This design is a nanobody aimed at the pyrroloquinoline quinone biosynthesis peptide chaperone PqqD, a bacterial protein. Every structure and every binding effect described here comes from computation; nothing has been measured at the bench. Residues are numbered sequentially along each chain as shown, not by an antibody scheme.

Target sequence: MPSIGEIRSPGASTDRMMSDLHLPRLGRGVRLKYDPVRQTQMLLRPEGALALNSSATVVLELCDGKRTVQEIIAELEAKYESTDIADDIRDLLASLAELGVVVYADR

Starting nanobody: QVQLVESGGGLVQAGGSLRLSCAASGRTSSIFSMGWFRQAQGKEREFVATIRWNTGRTYYTNSVKGRFTISRDDATNTVYLQMNSLKPEDTAIYYCAATDIIGLPFDNNPKDYNYWGQGTQVTVSS

A model of the two together, with the target as the first chain:
């Protein structure tokens, strides 16, 4: 049975700052599309489709290559009236980057 | 294709404790989140506690914080819910749930979970 990925120290303040300055965007060939049969948002990519819930969809709609991770977090914290979601957003973006769904634009 | 098997439910007096277990089998490598929902008679199924598969981070509905603890055993692909200081309002069918739908954990809606166990009854008597 496979288990979760490796345990690592959460990034120090410096690592968090570097990650928060990145400009995420959808990777090449990646698109969002609603699937009425499954009644869920789908992330379409050449390797296949992944289902998203509504909160992940909102995160990906903000990944335009022009907003930093910090700006995405600030917008979502305002939208959900919460200050406890920043690390969850960072973790989601990191997971999507590992899958090639999100890439970072150095602009 | 994930199968979830719950155990550990039962009858307990108020103030008591129970530990629920949920063993996952099948294609578990795709699971993003796993945890527990409950449904009291006449009510909608509601979020109780979940754990993120990749980070180990845990999330709880407000009414159980400080009393319930979700945990995971990587060796057995088993998730546990330790329920302490039980109250009659905790009486419900408890369902193990898992999902491969990508999302943020604060939106723990049952519709976002696509694998479900059969449920185990927890009854807390006064």

The nanobody sits on a patch built mainly from two parts of the target. One is the stretch from L50 to V59, where a strand runs through a short loop into a helix. The other is the helical region from I85 to L99, which mixes acidic residues (D87, D88, D91, E98) with greasy ones (I85, I89, L92, L96, L99).

CDR2 faces the acidic side. Binder R57 forms salt bridges with target D88 and D91, binder Y59 hydrogen-bonds to D88, T55 rests against D91, and N54 hydrogen-bonds to S95. CDR3 covers the greasier side. Binder I101 and I102 lie along target A51, L52 and their neighbors, with I102 also pairing backbone to backbone with A51 and N53. Binder L104 fills a pocket lined by S55, V59, I89 and L92, F106 sits against S55, Y80 and I85, and D107 hydrogen-bonds to S54. Each variant below is made from the best design so far, called the template.

## Variant 1: F106Y

Changing F106 in CDR3 to tyrosine gives a poorer predicted binder, so the template stays as it was. The new ring occupies the same place as the old one, against target S55, Y80 and I85. Elsewhere, binder R57 loses its salt bridge with D91 and binder L104 loses touch with V59. The contacts at 106 itself do not explain the drop; one possibility is that the added hydroxyl is poorly suited to a spot beside the apolar I85, where it finds no hydrogen bond in the model.

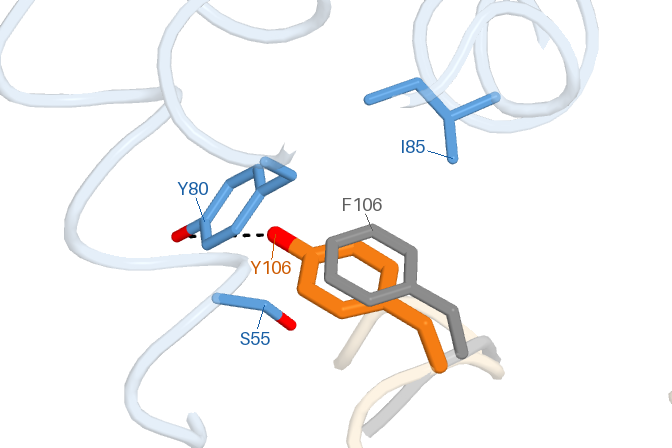
Close-up of F106Y, with the old side chain in gray, the new one in orange, and target residues S55, Y80 and I85 in blue. Each close-up shows one of several predicted models, with close polar atoms joined by dashes; the text follows the consensus of the predictions, so the two can differ.

## Variant 2: N54I

N54, in CDR2, becomes isoleucine, and predicted binding is improved; I54 is carried into the template. The asparagine made a hydrogen bond to target S95. The isoleucine gives that up and lies against S95, E98 and L99 instead. Around it, binder R52 gains a salt bridge with D91 and T55 a hydrogen bond to the same aspartate, while R57 trades its salt bridge with D91 for closer side-chain contact. A likely reason for the gain is that a greasy side chain suits the apolar L99 better than a polar amide does.

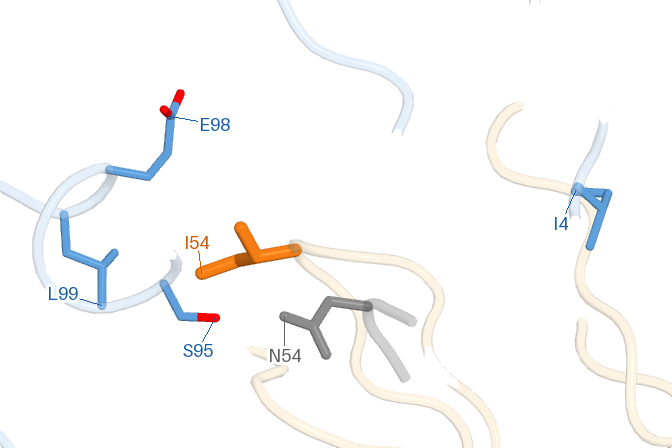
Close-up of N54I, with target residues I4, S95, E98 and L99.

## Variant 3: G103S

Replacing G103, in the middle of CDR3, with serine is expected to enhance affinity, and S103 joins the template. Direct contact is slight in both cases: the glycine grazes target N53, S55, A56 and L92, and the serine grazes N53, A56 and L92. The larger differences lie nearby. Binder R52 now rests against D91, and the backbone of binder F106 hydrogen-bonds to D88, while the backbone hydrogen bond from L104 to S55 is lost. Since S103 adds so little contact of its own, any benefit may come through the loop, for instance because serine is less flexible than glycine.

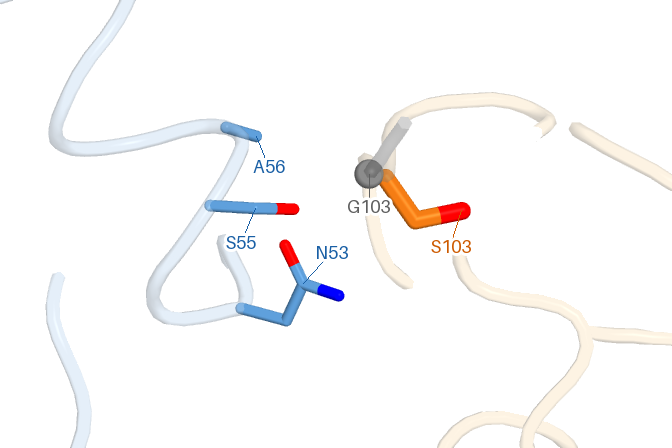
Close-up of G103S, with target residues N53, S55 and A56.

## Variant 4: D107R

Here D107, toward the far end of CDR3, becomes arginine. Predicted affinity is lower, and the template keeps its aspartate. In the template, D107 hydrogen-bonds to target N53 and S55. The arginine, longer and of opposite charge, settles into no lasting contact with the target. The loss of those hydrogen bonds is the probable cause.

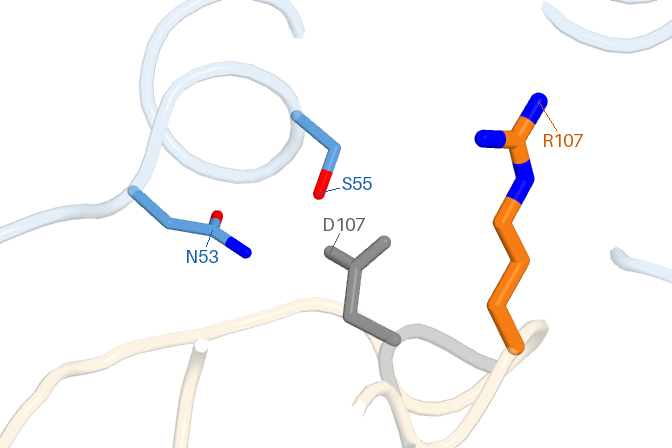
Close-up of D107R, with target residues N53 and S55.

## Variant 5: P105F

With P105 of CDR3 changed to phenylalanine, predicted binding is essentially unchanged, and the change is not kept. The proline sits against target D88 and D91. The phenylalanine turns instead to S55, Y80 and I85, the area that neighboring binder residue F106 already uses, and F106 loses its contact with I85. Binder R57 gains a salt bridge with D88 and L104 a backbone hydrogen bond to S55, but F32 and R52 lose their contacts with S95 and D91. The gains and losses may simply offset each other, with one aromatic ring partly displacing another.

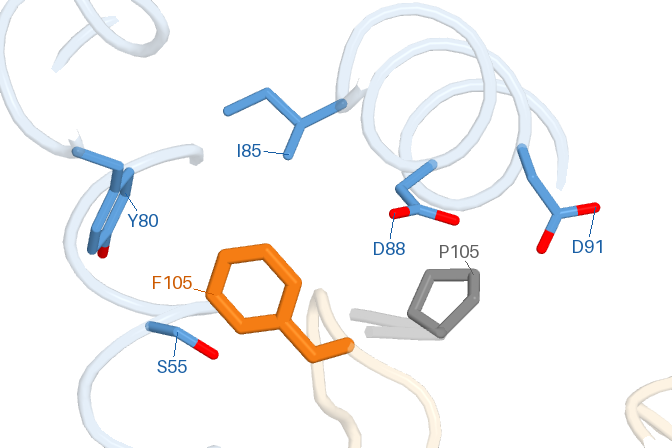
Close-up of P105F, with target residues S55, Y80, I85, D88 and D91.

## Variant 6: I54S with I101L

This variant pairs a CDR2 change, I54S, with a CDR3 change, I101L. It is a much poorer predicted binder, and neither change is kept. At 54, the isoleucine's contact with target S95, E98 and L99 shrinks to a light touch on S95. At 101, leucine still covers A51 and L52 but no longer reaches N53. Binder R52 and T55 also lose contact with D91, though Y59 gains a hydrogen bond to it. The small, polar serine plausibly leaves L99 uncovered, but the two changes came together and their shares cannot be separated.

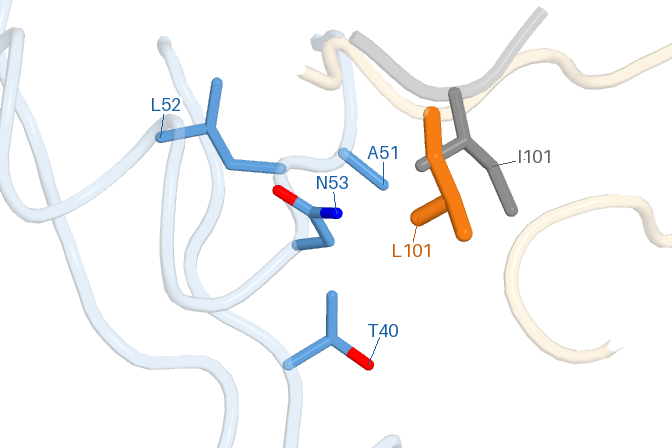
Close-up of I101L, with target residues T40, A51, L52 and N53.

## Variant 7: S103P

Putting proline at position 103 is expected to reduce affinity sharply, so S103 stays. The serine touches target N53, A56 and L92 only lightly. The proline cannot be placed with any certainty in the model, so there are no new contacts to compare. Proline is rigid and restricts the backbone, which may not suit the bend of CDR3 here, but this remains a guess.

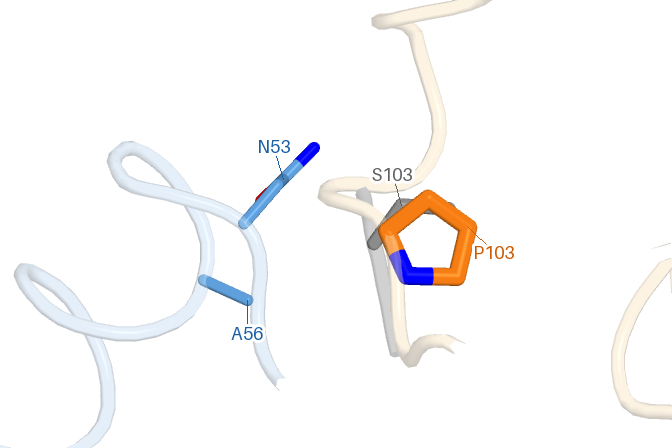
Close-up of S103P, with target residues N53 and A56.

## Variant 8: I54L with D112S

I54L in CDR2 is combined with D112S near the end of CDR3. Predicted affinity is far lower, and the template is unchanged. The leucine keeps its contact with target S95 and L99 but loses E98. D112 both hydrogen-bonds to N53 and rests against it; the shorter, uncharged serine only brushes that residue. The lost hydrogen bond is a reasonable suspect, though the pairing hides how much each change matters.

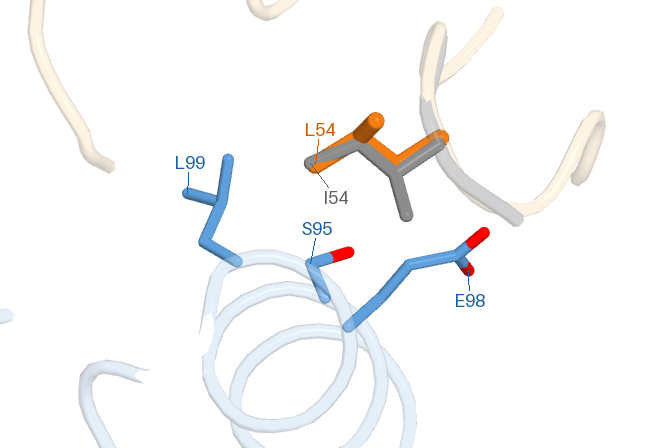
Close-up of I54L, with target residues S95, E98 and L99.

## Variant 9: I54M

Methionine at position 54, tried alone, makes a poorer predicted binder, and I54 remains. The contacts give no reason for this: methionine reaches the same S95, E98 and L99 on the target, and binder F32 even gains contact with L99. Methionine's side chain is more flexible than isoleucine's, so holding it in place may cost more, but the model does not show this directly.

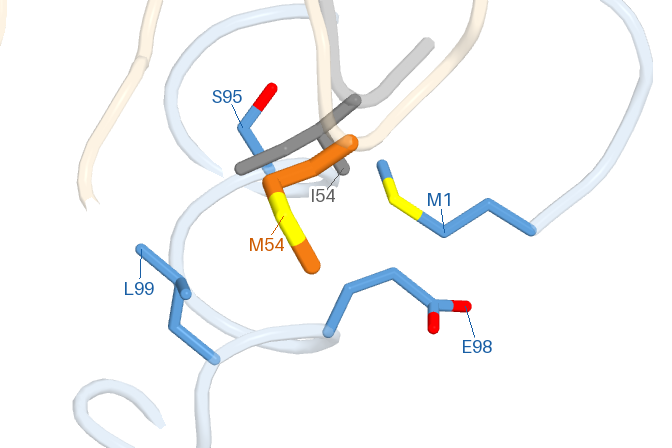
Close-up of I54M, with target residues M1, S95, E98 and L99.

## Variant 10: R52S

R52, in CDR2, becomes serine, and predicted binding is reduced; the arginine stays in the template. R52 forms a salt bridge with target D91 and lies against it. The serine is too short and carries no charge, and is left with a faint contact to S95. Losing a positive charge opposite an acidic residue most likely accounts for the result.

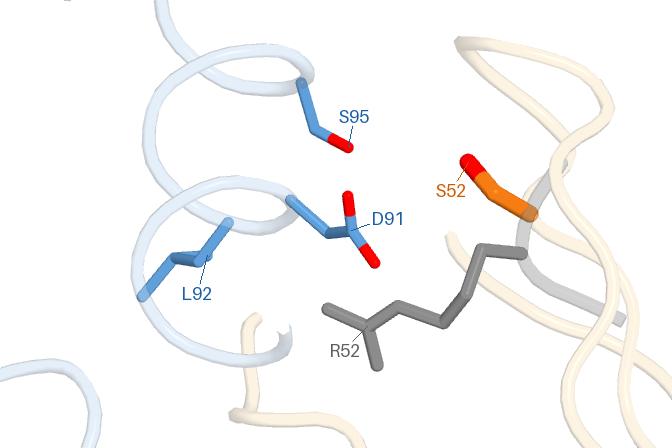
Close-up of R52S, with target residues D91, L92 and S95.

## Variant 11: D100L with D107M

Two CDR3 aspartates become greasy in this variant, D100 as leucine and D107 as methionine. The pair is predicted to bind far less well, and both aspartates are retained. At 100 little changes, since aspartate and leucine alike only graze target A51. At 107, the hydrogen bonds to N53 and S55 give way to plain contact with S55. That exchange is the more visible loss, yet the effect of D100L is not isolated.

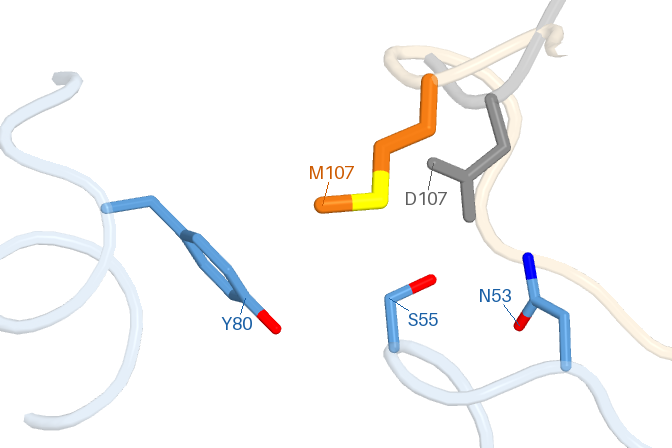
Close-up of D107M, with target residues N53, S55 and Y80.

## Variant 12: Y59M with I101T

Y59M in CDR2 and I101T in CDR3 are made together. This is a better predicted binder, and both M59 and T101 enter the template. By this stage Y59 only skims target D87, D88 and D91, and methionine skims D88 alone. T101 keeps all the contacts of the isoleucine, with A51, L52 and N53. Elsewhere, binder R57 gains a salt bridge with D88, while R52 loses some side-chain contact with D91 and F106 loses its backbone hydrogen bond to D88. The new salt bridge may contribute, but which of the two changes matters more is unknown.

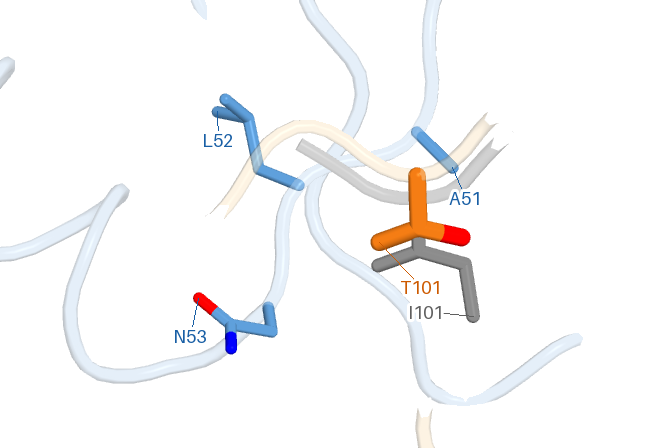
Close-up of I101T, with target residues A51, L52 and N53.

## Variant 13: D107A

Cutting D107 back to alanine lowers predicted affinity by a large margin, and the aspartate stays. The hydrogen bonds to target N53 and S55 disappear, leaving a slight touch on S55. Binder S103 moves closer to N53, while P105 loses contact with D91. Alanine has no polar group to replace the lost hydrogen bonds, which probably explains much of the drop.

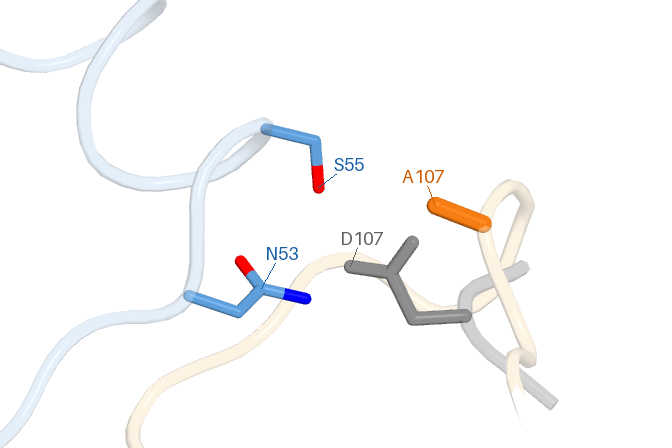
Close-up of D107A, with target residues N53 and S55.

## Variant 14: T28K with I102L

T28K in CDR1 is joined to I102L in CDR3. The result is a much poorer predicted binder, and the template keeps T28 and I102. Residue 28 has no steady contact with the target before or after. L102 holds on to L50, L52 and L96, adds L92, and preserves the backbone pairing with A51 and N53. Even so, the whole nanobody shifts: F32 leaves S95 for L50, P105 loses D91, and F106 loses D88. The local contacts do not explain so large a loss, and neither change can be singled out.

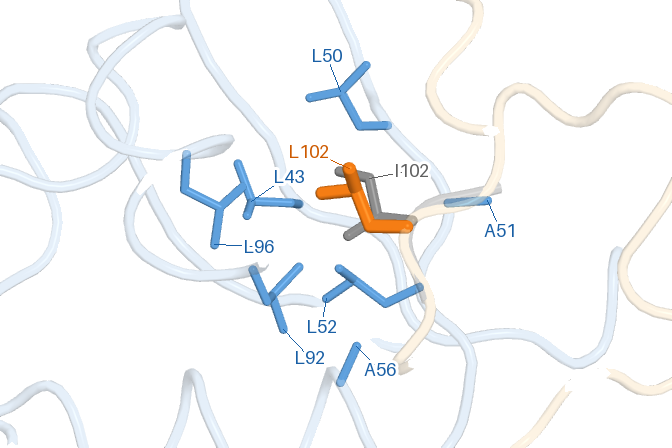
Close-up of I102L, with target residues L43, L50, A51, L52, A56, L92 and L96.

## Variant 15: F106I

Isoleucine in place of F106 is expected to reduce affinity, and the phenylalanine remains. F106 now sits against target I85 and D88; the isoleucine contacts Y80 and I85. The binder shifts as a whole, with F32 gaining L92 and T55 gaining S95, while L104 loses V59 and P105 loses D91. The smaller side chain, without an aromatic ring, probably fills this spot less well.

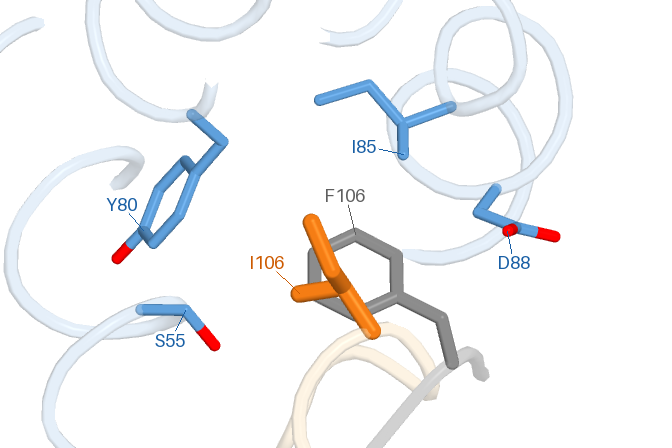
Close-up of F106I, with target residues S55, Y80, I85 and D88.

## Variant 16: D107Y

Tyrosine at position 107 gives a far poorer predicted binder, and D107 is kept. The hydrogen bonds to target N53 and S55 are lost, and the bulky ring only grazes S55. Binder R52, T55 and S103 pick up contacts with D91, S95 and N53 respectively, but P105 loses D91. These gains evidently do not make up for the change, most likely because the hydrogen bonds of the aspartate are missing.

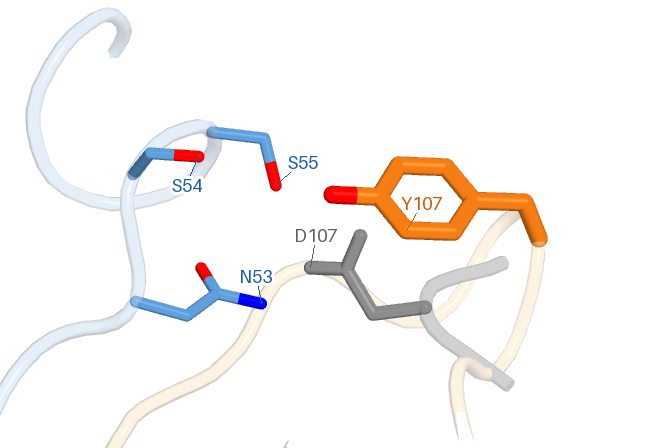
Close-up of D107Y, with target residues N53, S54 and S55.

## The best design and what this target wants

The best design carries N54I, G103S, Y59M and I101T, and is predicted to bind far better than the starting nanobody.

Final nanobody: QVQLVESGGGLVQAGGSLRLSCAASGRTSSIFSMGWFRQAQGKEREFVATIRWITGRTMYTNSVKGRFTISRDDATNTVYLQMNSLKPEDTAIYYCAATDTISLPFDNNPKDYNYWGQGTQVTVSS

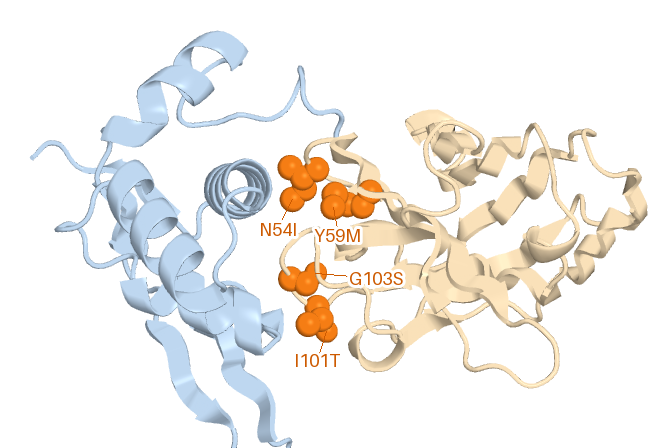
The whole final complex, target in pale blue and binder in pale orange, with the side chains that differ from the start shown as orange spheres.

The predictions favor a binder that matches the two characters of this surface. Toward the acidic helix, CDR2 should keep its positive charge: R52 pairs with target D91 and R57 with D88, and removing the charge at 52 is predicted to cost affinity. Position 54, next to S95, E98 and L99, favors isoleucine. Asparagine and methionine are each predicted to be weaker there; serine and leucine also appear in poorer variants, but only alongside other changes.

In CDR3, D107 is the clearest requirement. Arginine, alanine and tyrosine each lose its hydrogen bonds to N53 and S55 and are predicted to bind less well, and methionine does no better in a paired variant. Position 106 favors phenylalanine, since both a more polar ring and a smaller aliphatic side chain are predicted to be poorer. Position 103 favors serine over glycine, and proline should be avoided. Position 105 looks more tolerant, as phenylalanine there is predicted to be neutral.

Other lessons are less certain. M59 and T101 help as a pair, with their separate effects unknown. D112, with its hydrogen bond to N53, and I102, which lies among L50, L52 and L96, are sensible to keep, but they were changed only in company with other residues.